The target is a winged helix-turn-helix domain-containing protein from an unclassified Alteromonas.

Target sequence: MNKRTLPRQEQSTPHSIASSTLRDRQKIVEQLRKTKTNTIYFREKLGLISPAPRIKELRERGFVIATTPINARSQDGRLHRNVAEYCLISEPTTSSGECSKG

Starting minibinder sequence: QEEEEEEDYEEQLQELKESAEALDMVLRRAQQSGGDPDRIEYLERLKEQTERNIEELERRARARRR

Structure prediction before any mutation:
Amino acid sequence: MNKRTLPRQEQSTPHSIASSTLRDRQKIVEQLRKTKTNTIYFREKLGLISPAPRIKELRERGFVIATTPINARSQDGRLHRNVAEYCLISEPTTSSGECSKG
Amino acid sequence: QEEEEEEDYEEQLQELKESAEALDMVLRRAQQSGGDPDRIEYLERLKEQTERNIEELERRARARRR
């Protein structure tokens, strides 16, 4: 009902949370297939407030993801230090293949 | 004055250690199965860099605790 401008207000069901984490993991994988990406980008561009727990879940599922500390600037212009940047090294499941579909 | 945010060193270290463990595991499997040499070199570099980042953050964390 109130999911339009400020979606933070209403979620909070166990099923909704589980569905949300699955989507978040999918978003992370899709993004990392394109380029390495830091937590500021995940929050600001992809709406992922906490990518770190999702990264841990992906590693548990067999994804190999490297983490590098970097300095990154948010859209507000603020400089953030020790920001985690993630790079996808390997995917575990059926060869989702890197078909280069542009 | 430049005020650094004192992020949780423990959380950063945990993420870096998890990254290093995952890289080490993939690297060892690739070496044992005769994987692509270029990929092995790339993984070795990533692992070494991650280990250096861990050592640096551990040093900084110790300095803050004295």
């Amino acid at each position: 009902m109130n999911k339009r401008t400020l979606p933070r207000q209403e979620q909070s069901t166990p099923h909704s949370i589980a569905s949300s984490t699955l989507r978040d993991r999918q978003k992370i994988v899709e993004q990392l297939r394109k380029t390495k990406t830091n937590t500021i980008y995940f929050r600001e561009k992809l709406g992922l407030i906490s990518p770190a727990p999702r990264i841990k879940e992906l590693r548990e599922r067999g994804f190999v993801i490297a983490t590098t500390p970097i300095n990154a600037r948010s859209q507000d212009g603020r400089l953030h230090r020790n920001v985690a940047e993630y790079c996808l090294i390997s995917e575990p499941t059926t060869s989702s293949g890197e078909c280069s579909k542009g | 004055q430049e005020e650094e945010e004192e992020e949780d060193y423990e959380e950063q270290l945990q993420e870096l250690k998890e990254s290093a463990e995952a890289l080490d595991m993939v690297l060892r499997r690739a070496q044992q199965s005769g994987g692509d040499p270029d990929r092995i070199e790339y993984l070795e570099r990533l692992k070494e860099q991650t280990e250096r980042n861990i050592e640096e953050l551990e040093r900084r964390a110790r300095a803050r605790r004295r």

All complexes described here are modeled, and the binding outcomes are predictions drawn from them rather than measurements.

The first mutant carries L46R, in binder helix 2, where the leucine rests against target I89. Once it is introduced, predicted binding is neither tighter nor weaker. The arginine only grazes target A66, T68, C87 and I89, suggesting that close packing here is dispensable. The starting sequence remains the working design.

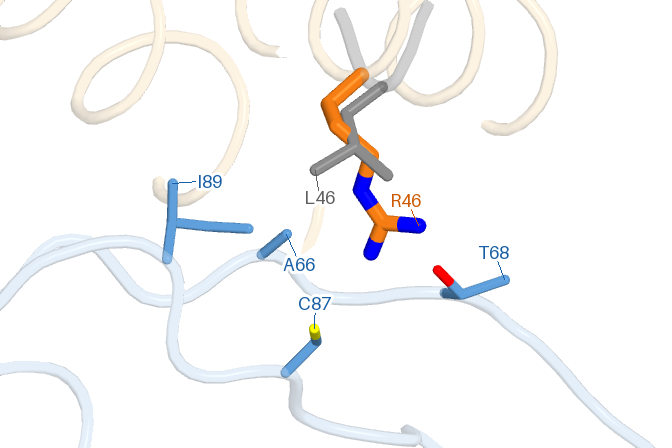
L46R beside target A66, T68, C87 and I89, with the old side chain gray, the new one orange and target residues blue. Dashes in these pictures mark polar contacts in a single prediction; some don't hold up in repeat predictions, and the text doesn't count them.

E15Y replaces a helix 1 glutamate that hydrogen bonds to target Y86. This mutant is predicted to be a worse binder than the working design. The tyrosine lies against target A52, T67 and A84, but this packing apparently cannot make up for the lost hydrogen bond and charge.

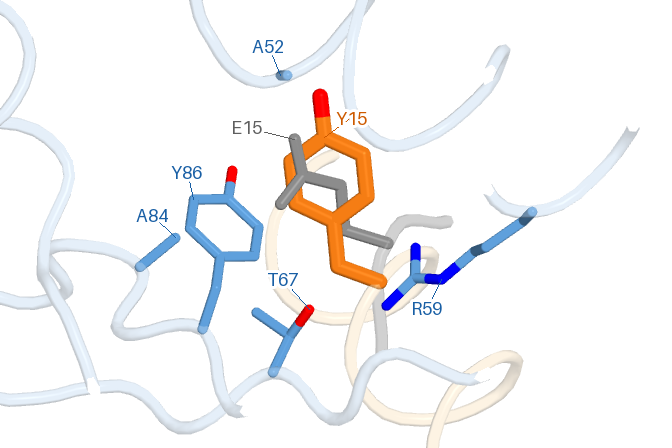
E15Y with target A52, R59, T67, A84 and Y86.

Q12L alters a helix 1 glutamine that contacts target N82 and hydrogen bonds to its backbone. Relative to the working design, the change improves predicted binding. Leucine keeps the N82 contact and adds target A84, so covering this small nonpolar side chain is probably worth more than the hydrogen bond. Q12L enters the working design.

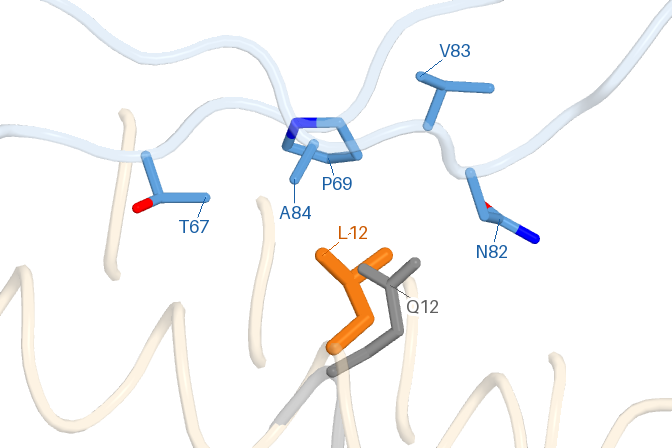
Q12L with target T67, P69, N82, V83 and A84.

The next mutant combines L12N, at the leucine touching target N82 and A84, with R39L, at a helix 2 arginine that hydrogen bonds to the backbone of target I89. Together they strongly disfavor predicted binding. No reliable bound arrangement emerges. Losing nonpolar packing on one helix and a hydrogen bond donor on the other could explain this, but the effects cannot be separated.

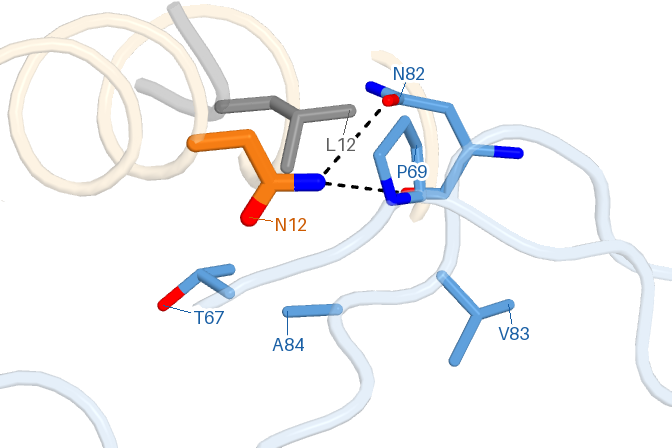
L12N with target T67, P69, N82, V83 and A84.

L43M and T50Y change helix 2 residues that lightly touch target I89 and T67, respectively. With both introduced, the binder is expected to be much weaker. Its placement on the target is again uncertain. A tyrosine may be too bulky for the threonine's space, although the methionine could also be responsible.

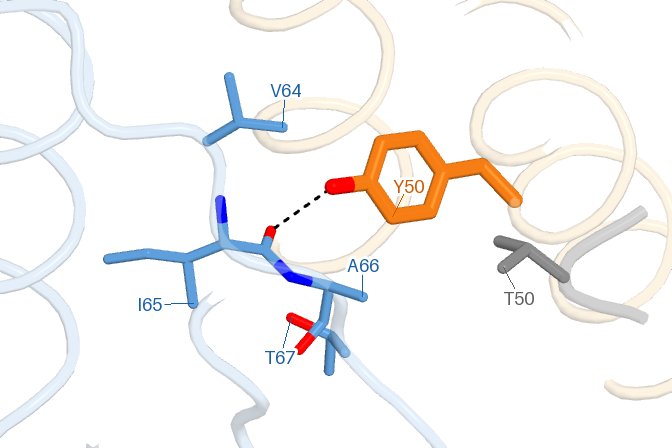
T50Y with target V64, I65, A66 and T67.

Y9L replaces a helix 1 tyrosine that grazes target N82, and the accompanying N53D replaces a helix 2 asparagine lying against target P69. This mutant is a better predicted binder than the working design. Both local contacts stay much the same, but the binder's N-terminal segment gains others: E3 forms a backbone hydrogen bond with target L79, E4 a salt bridge with target R81, and E5 packs against target R78. The benefit may come from this segment, though neither change can be credited alone. Both are carried forward.

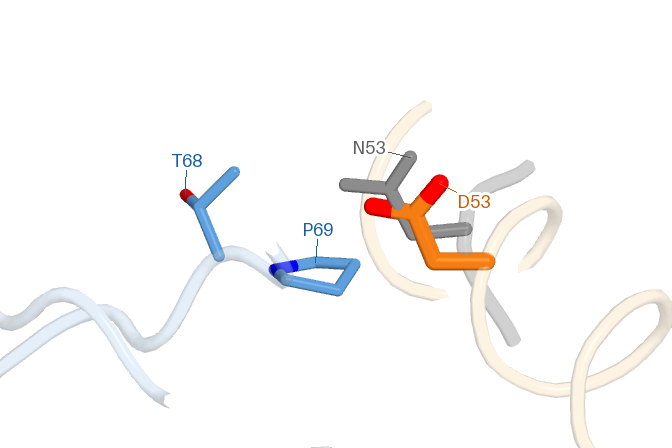
N53D with target T68 and P69.

Y42F removes the hydroxyl from a helix 2 residue in marginal contact with target C87 and I89. Relative to the working design, it yields an equivalent predicted binder. The phenylalanine settles against I89, and binder L57 reaches target P69, but these contacts seem to add little. Y42 is retained.

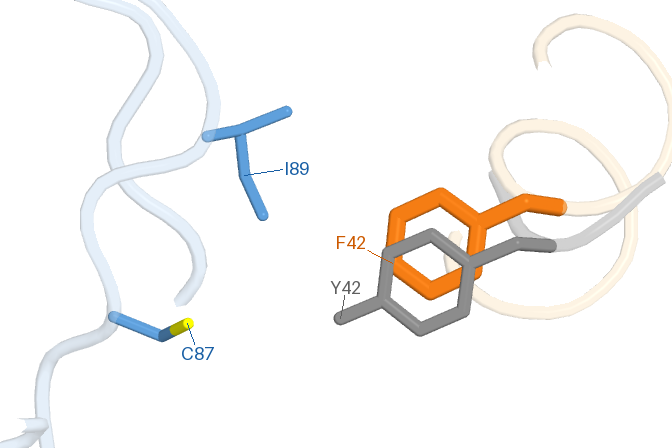
Y42F with target C87 and I89.

E5G is paired with L16I. Binder E5, in a short strand, packs against target R78 and H80, forms a salt bridge with R78, and makes backbone hydrogen bonds to target L79 and R81. Binder L16, in helix 1, covers target T67 and P69. The pair disfavors predicted binding. Isoleucine keeps the leucine's partners, whereas glycine only brushes H80 and R81. Binder E3 loses its backbone bond and E15 its packing on target A52, despite new contacts from binder L57 and R60. Glycine's flexibility and lack of charge are the likelier cause, though E5G is not isolated.

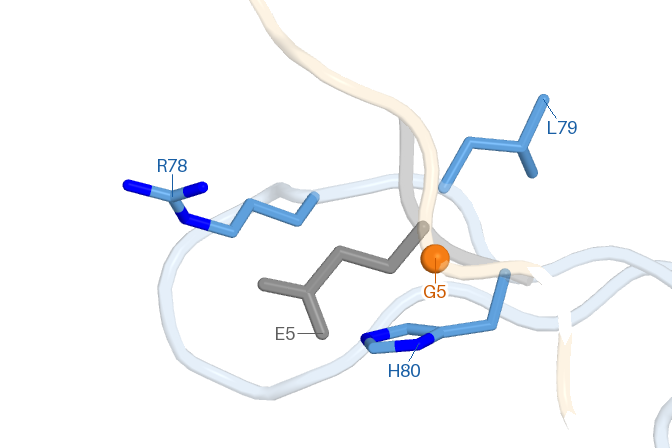
E5G with target R78, L79 and H80.

E3Q neutralizes a binder loop residue that has a salt bridge to target R78 and a backbone hydrogen bond to target L79. Once it is introduced, modeled binding is essentially unchanged. The backbone bond survives without the salt bridge, so this charge appears optional, perhaps because binder E5 also pairs with R78. The change is not adopted.

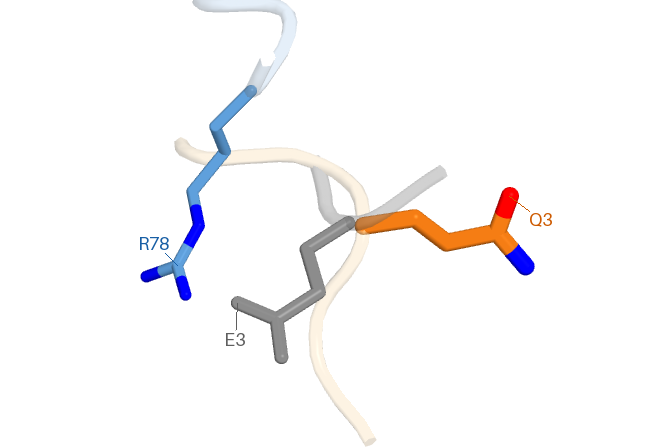
E3Q with target R78.

E18D shortens a helix 1 glutamate that lies along target R59 and forms a salt bridge with it, while D53N restores the original binder residue at target P69. The mutant is predicted to bind about as well as the working design, which stays in place. Both residues keep their packing, but D18 forms no salt bridge. Unless the changes offset each other, neither that bridge nor the charge at binder position 53 matters much.

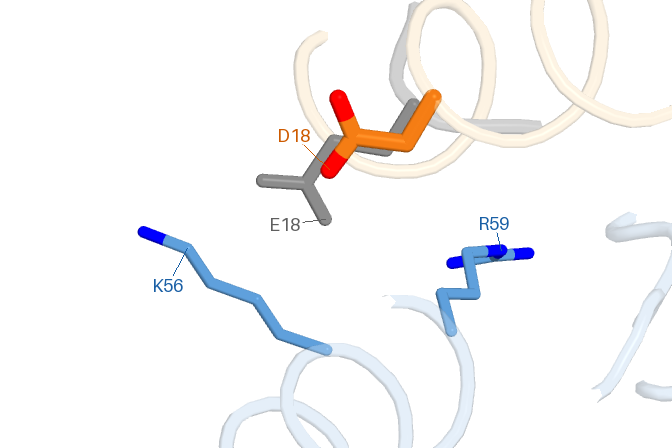
E18D with target K56 and R59.

E18R reverses the charge of the same partner of target R59. Compared with the working design, it leaves predicted binding about level. The arginine packs against target K56 and R59 despite the like charge of K56 nearby. Binder E15 shifts from target Y86 to a salt bridge with R59 and contact with target T67, which may compensate. E18 is kept.

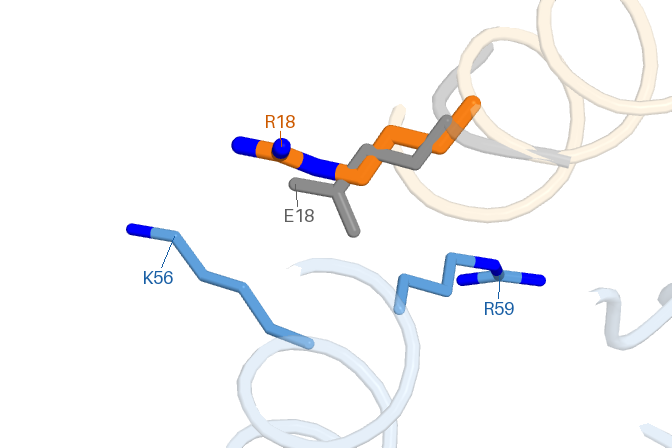
E18R with target K56 and R59.

E7N and S19N are introduced together. Binder E7, in a loop, forms a salt bridge with target R43, a hydrogen bond with H80 and a backbone hydrogen bond with R81, and it rests against N82 and V83. Binder S19, in helix 1, sits on target A66 and T67 and hydrogen bonds to the T67 backbone. The combination strongly disfavors predicted binding. The binder shifts, N7 has no stable contact, and N19 trades T67 for a hydrogen bond to target R59. Binder E3, E4 and E5 also lose contacts. Losing the E7 anchor and enlarging the closely fitted serine may both contribute.

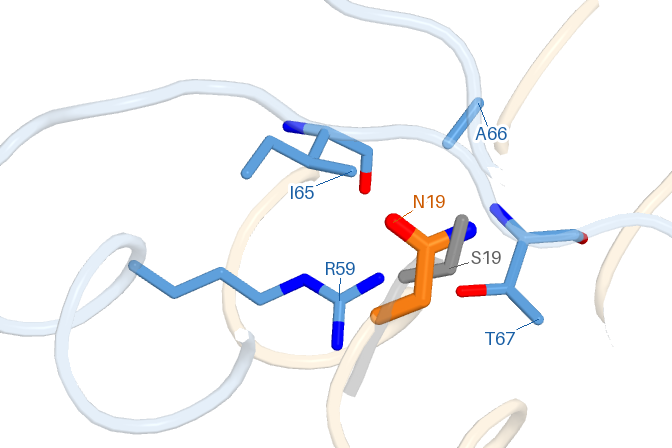
S19N with target R59, I65, A66 and T67.

E7G alone removes the side chain that reaches target R43 and H80. Once it is introduced, the binder is predicted to be weaker. Glycine holds no lasting contact, binder E3, E4 and E5 again lose interactions, and binder R60 comes near the like-charged target R81. E7 thus seems to help secure the whole N-terminal segment.

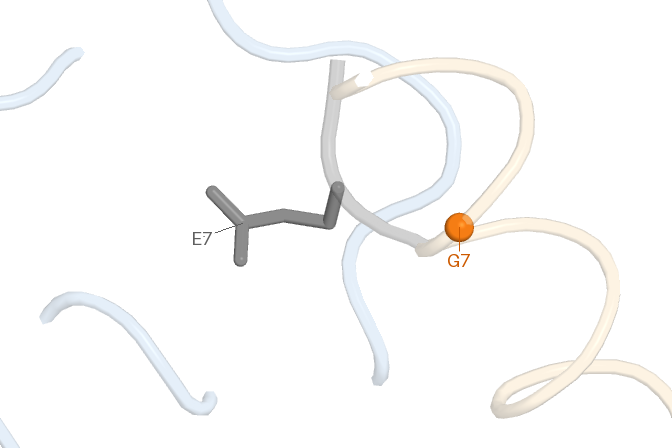
E7G, with the previous binder overlaid on the new pose and no target residue near enough to draw.

E7Q keeps the size of the glutamate that pairs with target R43 but removes its charge. This mutant is also a worse predicted binder than the working design. Glutamine finds no stable partner, binder E3 loses its backbone bond, and binder E5 releases target R78. Length and hydrogen bonding capacity appear insufficient without the negative charge.

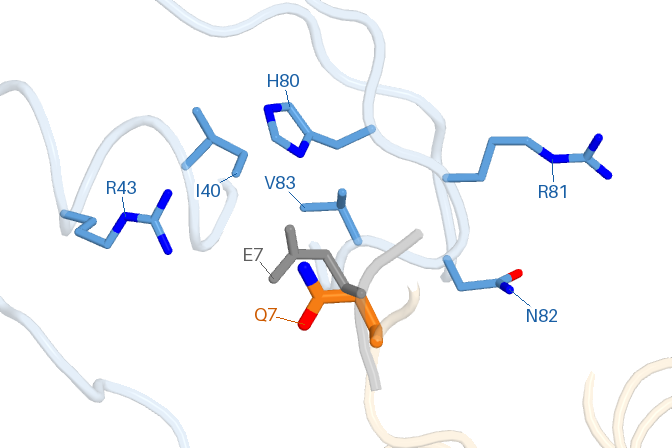
E7Q with target I40, R43, H80, R81, N82 and V83.

E5G, at the strand residue that engages target R78 through R81, is next combined with L23I, at a helix 1 leucine that skims target V64, A66 and I89. Relative to the working design, the pair gives a poorer predicted binder. I23 remains peripheral, while G5 has no persistent contact. Binder E3 loses its backbone bond, and E4 and E7 their salt bridges. Both mutants containing E5G disrupt this segment, which points to the glycine without proving it responsible.

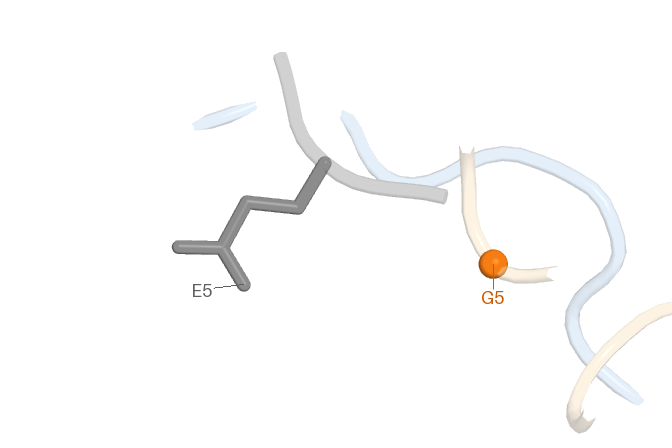
E5G, with the previous binder overlaid on the new pose and no target residue near enough to draw.

V26Y enlarges a helix 1 valine that contacts target V64. The change favors predicted binding. Tyrosine keeps V64 and extends to target I89 and S90, and binder L43 now packs against I89, although binder E5 loses its packing on target R78. The ring probably covers a largely nonpolar patch that valine cannot span. V26Y joins the working design.

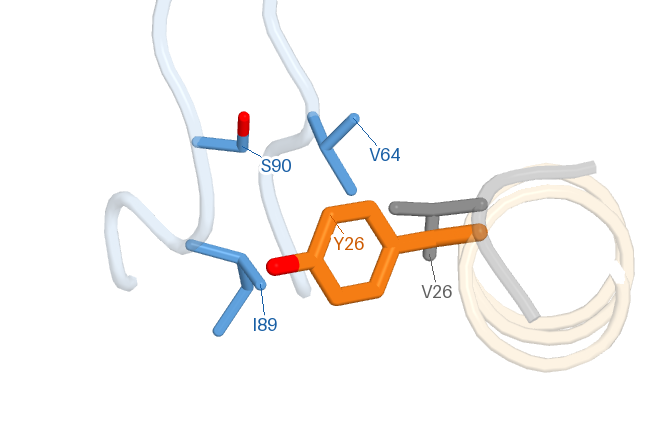
V26Y with target V64, I89 and S90.

E7N is then made alone, replacing the glutamate that links target R43 to the H80–V83 stretch. Once it is introduced, predicted binding weakens. Asparagine again makes no stable contact, consistent with a need for the charge, and binder E4 and E11 lose their contacts with target R81 and A52, respectively. The decline is smaller than for E7N with S19N, hinting that S19N adds a cost, although the working design has since changed.

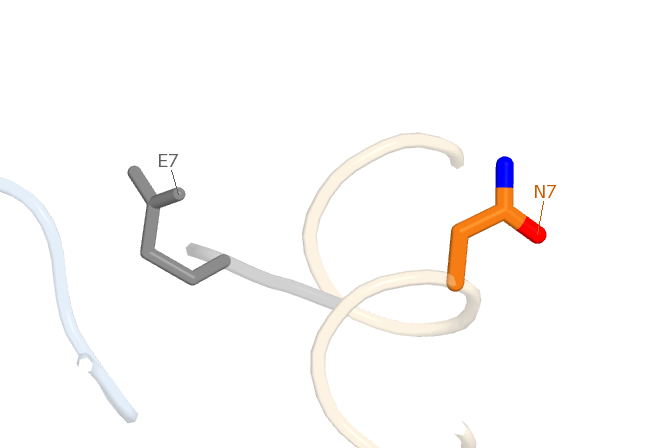
E7N, with the previous binder overlaid on the new pose and no target residue near enough to draw.

The best design overall carries Y9L, Q12L, V26Y and N53D. It is predicted to bind far better than the starting design, with a confidently modeled interface.

Final sequence: QEEEEEEDLEELLQELKESAEALDMYLRRAQQSGGDPDRIEYLERLKEQTERDIEELERRARARRR

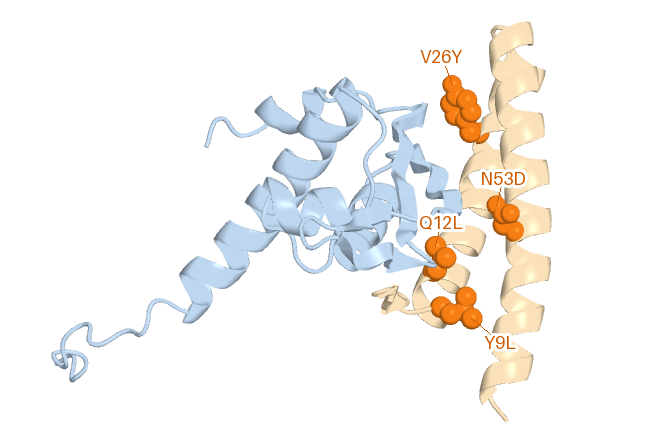
The final complex, with the target pale blue, the binder pale orange and side chains that differ from the start as orange spheres.

For this target, the predictions favor an acidic, extended N-terminal segment that pairs its backbone with target L79 and R81. Glutamate at binder position 7, facing target R43 and H80, is the clearest requirement. E5, facing target R78, also appears important, and E4 adds a salt bridge to target R81.

Along binder helix 1, the predictions favor leucine at 12 against target P69, N82 and A84, glutamate rather than tyrosine at 15 near target Y86, and a large aromatic side chain at 26 across target V64, I89 and S90. Binder L16 and the small S19 cover target A66, T67 and P69, while helix 2 supplies R39 and L43 at target I89 and D53 at P69. These five positions are changed only in combinations, so their preferences are less certain.

Binder positions 3, 18, 42 and 46 tolerate the changes tried, without predicted gain. The models argue against neutral residues at 7, probably against glycine at 5 and asparagine at 19, and against the pairs L12N with R39L and L43M with T50Y.